# Side-chain chemistry of a minibinder against a DUF3795 protein

This site on a DUF3795 domain-containing protein from the PVC group mixes nonpolar side chains with lysines and exposed backbone. A binder has to cover the greasy patches without stranding the charges and hydrogen-bonding groups beside them.

Target sequence: MEIAFCGIFCAACELHLKGNKDGKKCKGCTHPSMESKCAVFLCAKEKKVVNCGLCDSFESCEKLIKHHEKPLYRQVARRTCARVKKDGLAAAAAELKTRWTCAACGKLFPWNTTGTCPHCGKQVAVLSEKDG

Starting minibinder, 94 residues: GSSSASASQLEYALLLLQEFNQELEEIEDDFDEEEEKDLKYILSFLVWAIEVVEIYLEKNGIPISPEIQSLFEQIQKTYEATQKKLEKKKKKRQ

In silico complex, binder last:
Amino acid sequence: MEIAFCGIFCAACELHLKGNKDGKKCKGCTHPSMESKCAVFLCAKEKKVVNCGLCDSFESCEKLIKHHEKPLYRQVARRTCARVKKDGLAAAAAELKTRWTCAACGKLFPWNTTGTCPHCGKQVAVLSEKDG
Amino acid sequence: GSSSASASQLEYALLLLQEFNQELEEIEDDFDEEEEKDLKYILSFLVWAIEVVEIYLEKNGIPISPEIQSLFEQIQKTYEATQKKLEKKKKKRQ
């Protein structure tokens, strides 16, 4: 439930935390139903890896490079996969949990937050090219 | 190699097994059509994740621990119970 196969940190996804415009919450990018919706998820399953950073082809995979090209949160996801490759899933997950937990109230906030924690109103860092 | 990256594969596969086995245990007998599709994906995923664990253990010469064996036995029971729920629902529609 924490880091998707493609490196998205689902715990900080607005669709997971707040739901879509109908109020229905996404079950996360690691949920098995993503097999029908995401070619990267399907490929990771076929390669028998739990994260694309653990795939032998991570650096050169054109499907994954294109998936990570835009928008910004997917570019961050690519750097997360690189962190998984270098330091492992546990280290990457711990860092992301710290990054997306509001220091003032201790609650997770989504990466589309525009400057203030939606739970307590204190200032938080917005998603940037330095993340991941 | 990177043994830390390899160990991440095992650790996360076990986490996913536990998480989605729990989702199966929590599902109500009166699940809808969307939930039914999710159950089928979860069943397939549990088989896949068990295989990921087994491949890791074999490649590294690690015998299956009592904890992992107990988890696999629990998953087998939940898998079979869920298949029965799916078959019961299919028969009611016929």

All structures and changes in binding came from computational modelling, not measurement. Each variant carried several binder mutations and was compared with the parent, the best design up to that point.

## Contacts along helices 1 and 2

The first variant combined A13V, Y41W, W48E and E51W. Binder A13 had grazed target V50, and Y41 had lain against target P32, S33 and E35. W48 had covered target F5, K45 and K48, while E51 paired with that last lysine. The variant scored far below the parent and had no reliable pose. Replacing the large indole at position 48 with a carboxylate may have removed important packing.

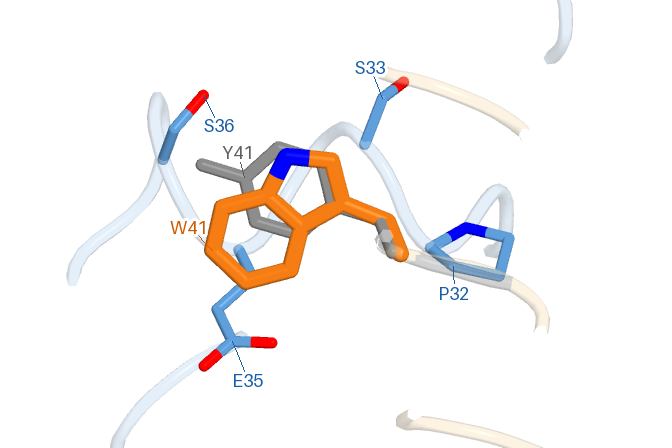
Y41W laid onto the parent's pose, with the old side chain gray, the new one orange, and target P32, S33, E35 and S36 blue. These views use one predicted model apiece and draw its polar contacts as dashes; the description keeps to bonds found in a majority of the models.

E11D and A13Y altered light contacts with target A90 and V50, and E34K reversed a charge paired with target K24. This combination ranked far worse. Its placement was uncertain, but setting lysine against lysine was a plausible cost.

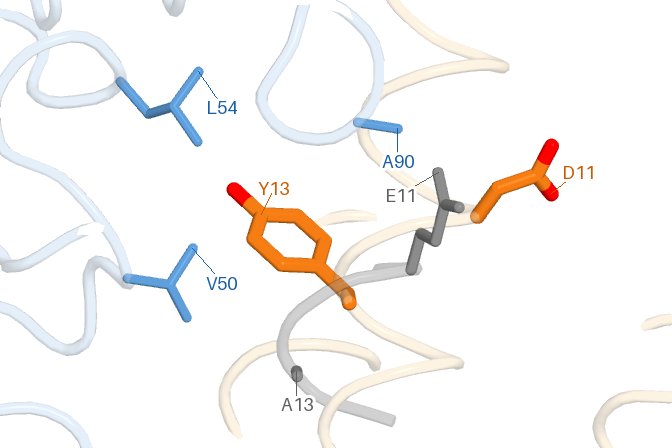
A13Y and E11D near target V50, L54 and A90.

A5E, E23D and F45E came next. A5 had brushed target L54 and K85, E23 had bonded to target K27 and H31, and F45 had rested on target F5, P32 and F41. The result scored below the parent. No dependable complex emerged, perhaps because a carboxylate at position 45 is costly to bury among nonpolar rings.

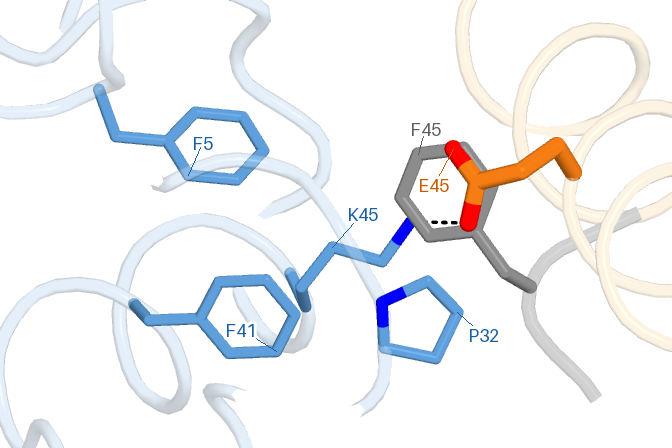
F45E beside target F5, P32, F41 and K45.

A5S and Y41A accompanied Q9N, which shortened a glutamine hydrogen-bonded to the backbone of target K48 and V50. By the model, this variant was far less likely to bind. Asparagine may have fallen short of that backbone, although there was no trustworthy structure to check.

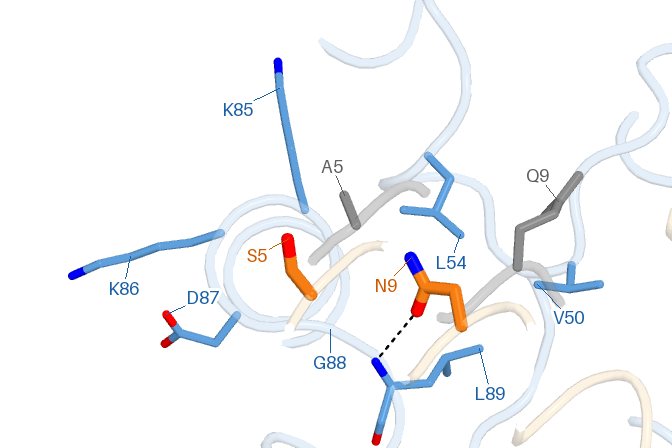
Q9N and A5S near target V50, L54 and K85 through L89.

A5M at the edge of the site joined Y41L and F45E, which replaced aromatic rings lying on target P32. The set was predicted to be very harmful and left the pose unresolved. Charge at position 45 was again a suspect.

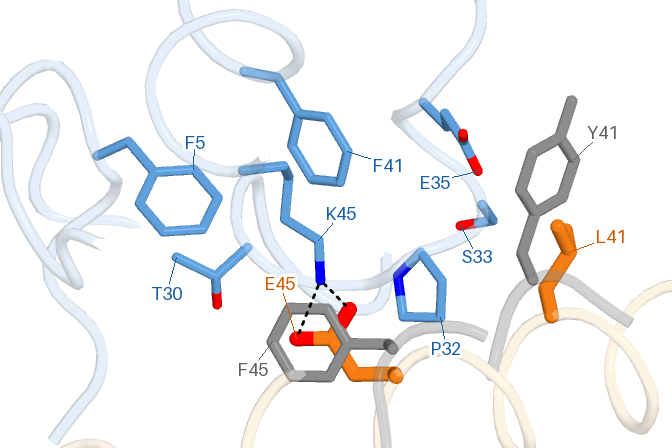
F45E and Y41L with target residues including F5, P32, S33 and F41.

Q9R, Y41R and F45W changed the backbone-binding glutamine and those same rings. The variant ranked far worse, with no convincing placement. Arginine at position 9 or tryptophan at 45 may have been too bulky.

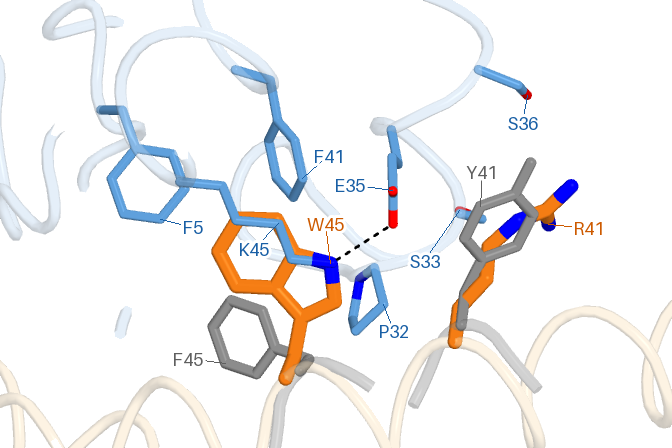
F45W and Y41R near target F5, P32, E35 and F41.

E34W, D38Q and E51W removed the acids paired with target K24, K27 and K48, respectively, while Y41T shrank a side chain over target P32. Together they scored far below the parent. The new contacts were uncertain, but lost charge pairing was a likely contributor.

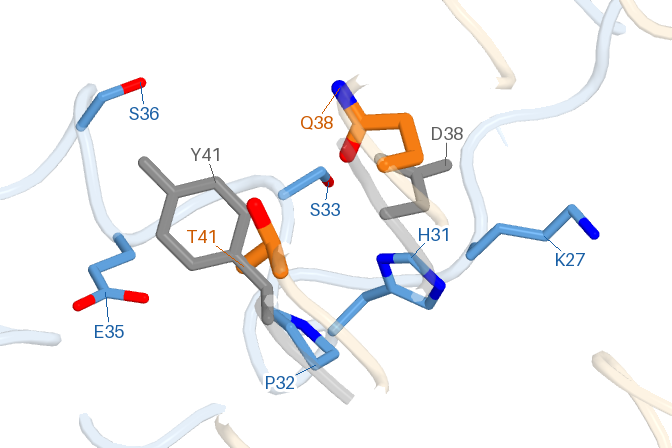
Y41T and D38Q near target K27, H31, P32 and S33.

Y41W and F45W enlarged the rings around target P32, and V52Y enlarged a valine touching target K48. Binding became far less likely, by the model. Crowding along helix 2 might explain why no firm pose was found.

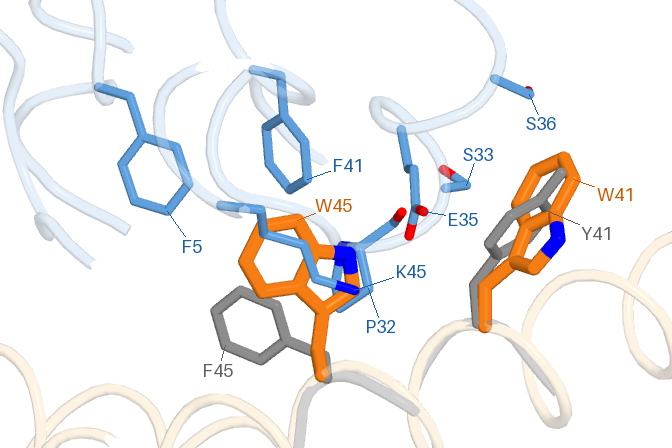
Y41W and F45W laid onto the parent's pose, near target F5, P32, S33 and F41.

Q9V, E34W and Y41V put hydrophobic residues where the binder had met target V50, K24 and P32, respectively. This variant ranked far worse and could not be placed reliably. Valine lacks glutamine's amide and tryptophan cannot form a salt bridge, so missing polar bonds may have mattered.

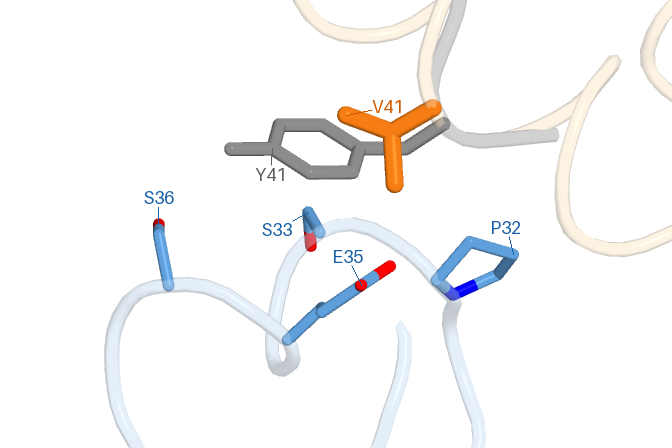
Y41V beside target P32, S33, E35 and S36.

In helix 1, Y12M came with A13V and E23L. Y12 had bonded to the backbone of target I3 and leaned on target V50 and L89, while E23 had engaged target K27 and H31. The combination was predicted to be harmful. Its geometry was unclear, though losing the acid at position 23 was one possible cause.

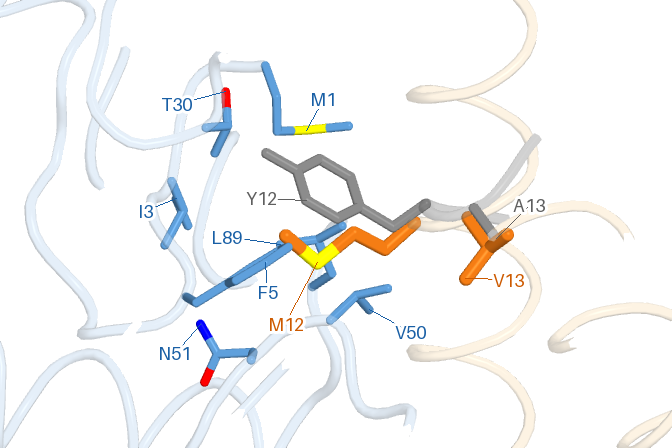
Y12M and A13V with target residues including I3, V50 and L89.

Q9E turned the backbone-binding amide into an acid, while E23A and D38S removed the partners of target K27. The variant scored far below the parent, without a credible pose. Leaving that lysine unpaired and losing a hydrogen-bond donor at position 9 could both have contributed.

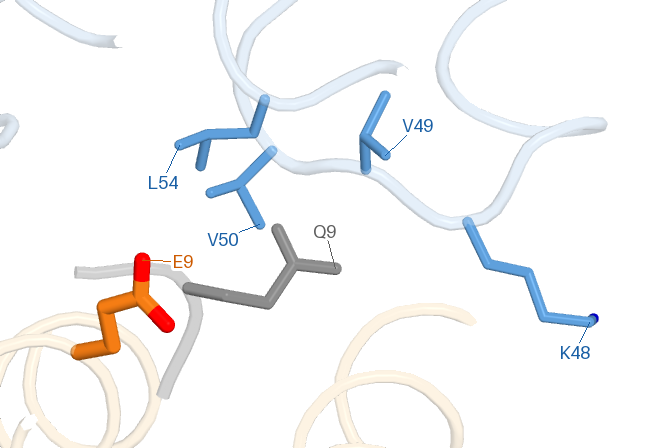
Q9E laid onto the parent's pose, beside target K48, V49, V50 and L54.

Y12W, F45V and E51Q changed the tyrosine on target V50 and L89, the ring on target F5, P32 and F41, and the acid facing target K48. The design ranked far worse, so the starting sequence remained the parent. No arrangement was well supported, possibly because valine underfilled the nonpolar patch and glutamine gave up a salt bridge.

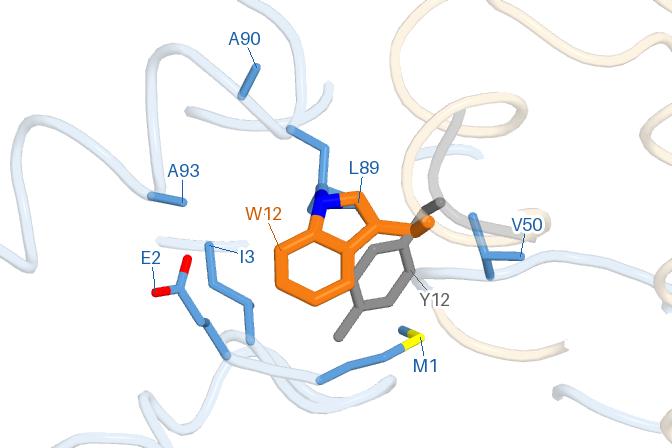
Y12W near target M1, I3, V50 and L89.

## The edge at target K45 and K48

S44D and I55E introduced acids where serine had hydrogen-bonded to target K45 and isoleucine had touched target K48. They came with A49L and I64L, at positions without steady target contact. The variant ranked about level with the parent and was not kept.

Both new acids formed salt bridges with those lysines. However, D44 sat near target E35, binder E19 lay near target E2 and lost its packing against target M1, and binder E51 lost its salt bridge. The gains and costs may have cancelled.

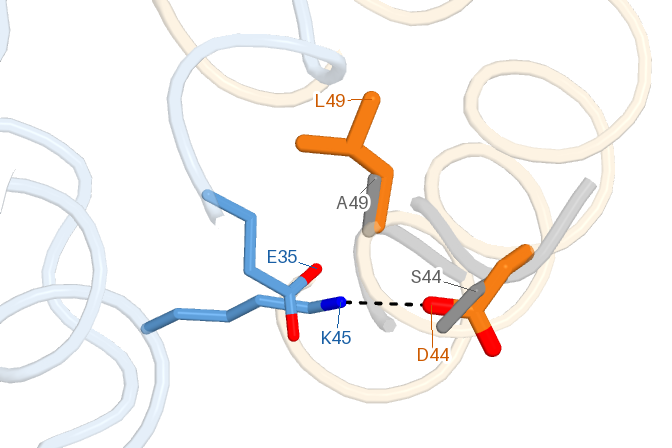
S44D and A49L with target E35 and K45.

## Around target T30, P32 and V50

Y12Q replaced the tyrosine beside target I3, V50 and L89, F20Y added a hydroxyl to a ring on target H31 and P32, and L39A changed a residue with no lasting target contact. This variant scored above the parent and replaced it.

Y20 kept the ring contacts and hydrogen-bonded to target T30 and to the backbone of T30 and H31. Q12 still touched target V50 and L89 but lost the bond to I3, while binder S4 gained one to the backbone of target D87. The new hydroxyl plausibly helped by satisfying polar groups in the target loop, though it was not tested alone.

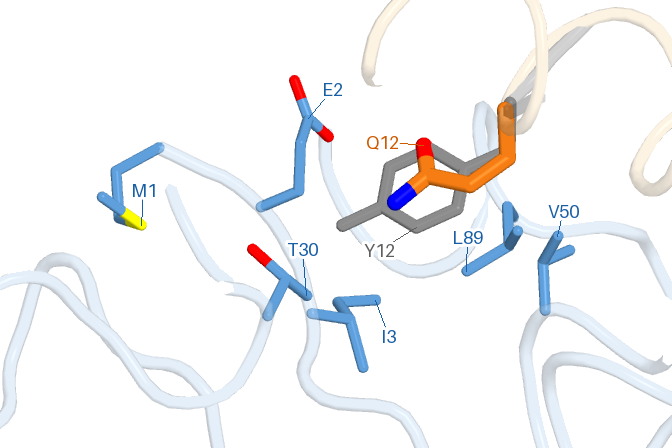
Y12Q among target M1, E2, I3, T30, V50 and L89.

On this parent, Y41A removed a ring spanning target P32, S33, E35 and S36, alongside S6Q, L57H and K90R, where the old residues had no regular target partner. The variant ranked better, and all four mutations were carried forward.

A41 touched only target P32. Binder Q9 regained packing against target V50, while binder L16 and V52 lost contacts. The tyrosine therefore appeared dispensable, but the contacts did not explain the gain.

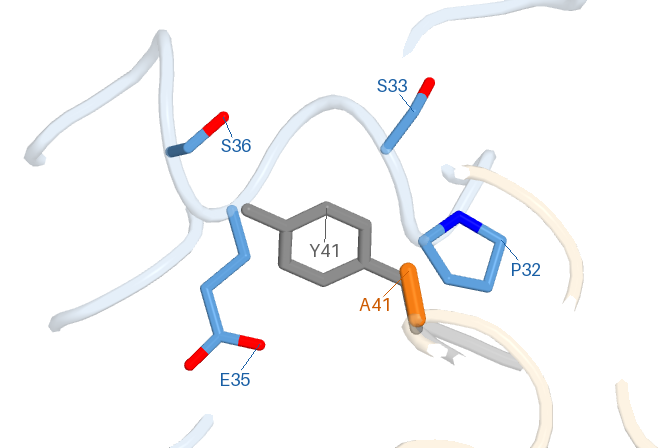
Y41A beside target P32, S33, E35 and S36.

L16F enlarged a leucine that had only skimmed target M1 and T30. With it came I55L, at a faint contact with target K48, and I62L, in a loop without steady contact. The set was predicted to be helpful and became the parent.

F16 spread over target M1, F5, T30 and V50, and L55 settled against target K48, although binder Y20 lost its packing against target T30. The phenyl ring probably filled space that leucine had left open, but its share of the gain was not isolated.

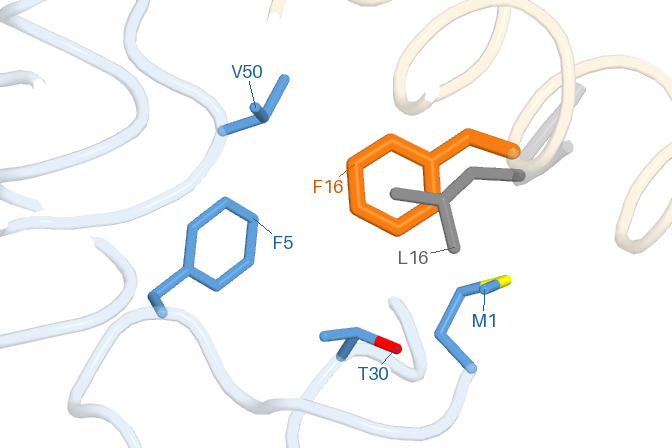
L16F among target M1, F5, T30 and V50.

S8Y, F16W, W48Y and L55W followed. S8 had bonded to the backbone of target L89, and F16 and L55 had made the contacts just described. W48 had lain across target F5, K45, K48 and V49, bonding to the backbone of K45. The variant scored far below the parent and was dropped.

Y8 shifted to target L54, D87 and G88, W16 lost target M1, and W55 found no steady partner. Y48 bonded to the backbone of target V49 instead, and both it and binder F45 lost target F5. Binder E51 also lost its salt bridge. The reshaped rings seem to have disturbed the fit of both helices.

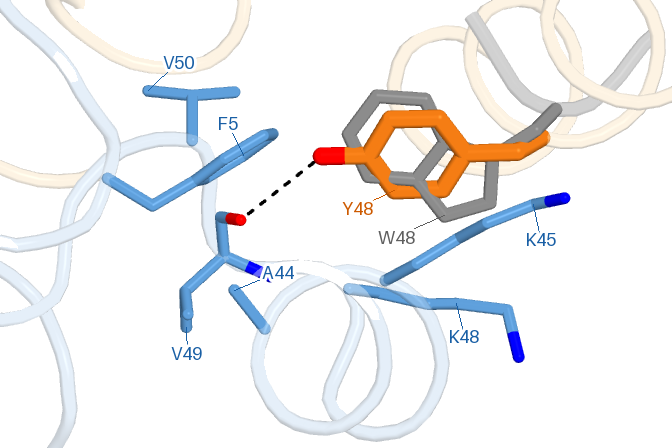
W48Y near target F5, A44, K45, K48, V49 and V50.

## The interface as a whole

The best design carried S6Q, Y12Q, L16F, F20Y, L39A, Y41A, I55L, L57H, I62L and K90R. It ranked far better than the start, and its interface was predicted with confidence.

Final sequence: GSSSAQASQLEQALLFLQEYNQELEEIEDDFDEEEEKDAKAILSFLVWAIEVVELYHEKNGLPISPEIQSLFEQIQKTYEATQKKLEKKRKKRQ

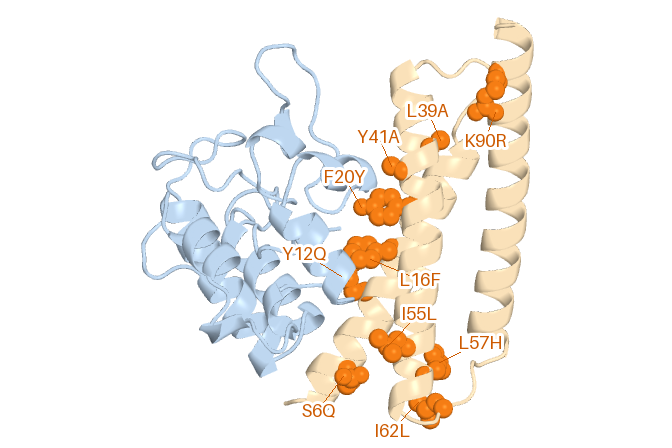
The final complex, with the target pale blue, the binder pale orange, and side chains that differ from the start as orange spheres.

Because mutations came in groups, preferences at single positions remained inferences. The predictions favored an aromatic core of binder F16, F45 and W48 around target F5, with tyrosine at 20 bonding to the target's T30–H31 loop. They also favored glutamine at 9 and serine at 8 against exposed backbone. Acids lined the rim, with binder E23 and D38 facing target K27, E34 facing target K24, and E51 facing target K48. Glutamine sufficed at 12, alanine at 41 and leucine at 55.

Extra acids at 44 and 55 brought no net predicted gain. The predictions disfavored combinations that put charge at 45 or 48, removed or reversed the rim acids, replaced the glutamine at 9, or enlarged the phenylalanines at 16 or 45 to tryptophan.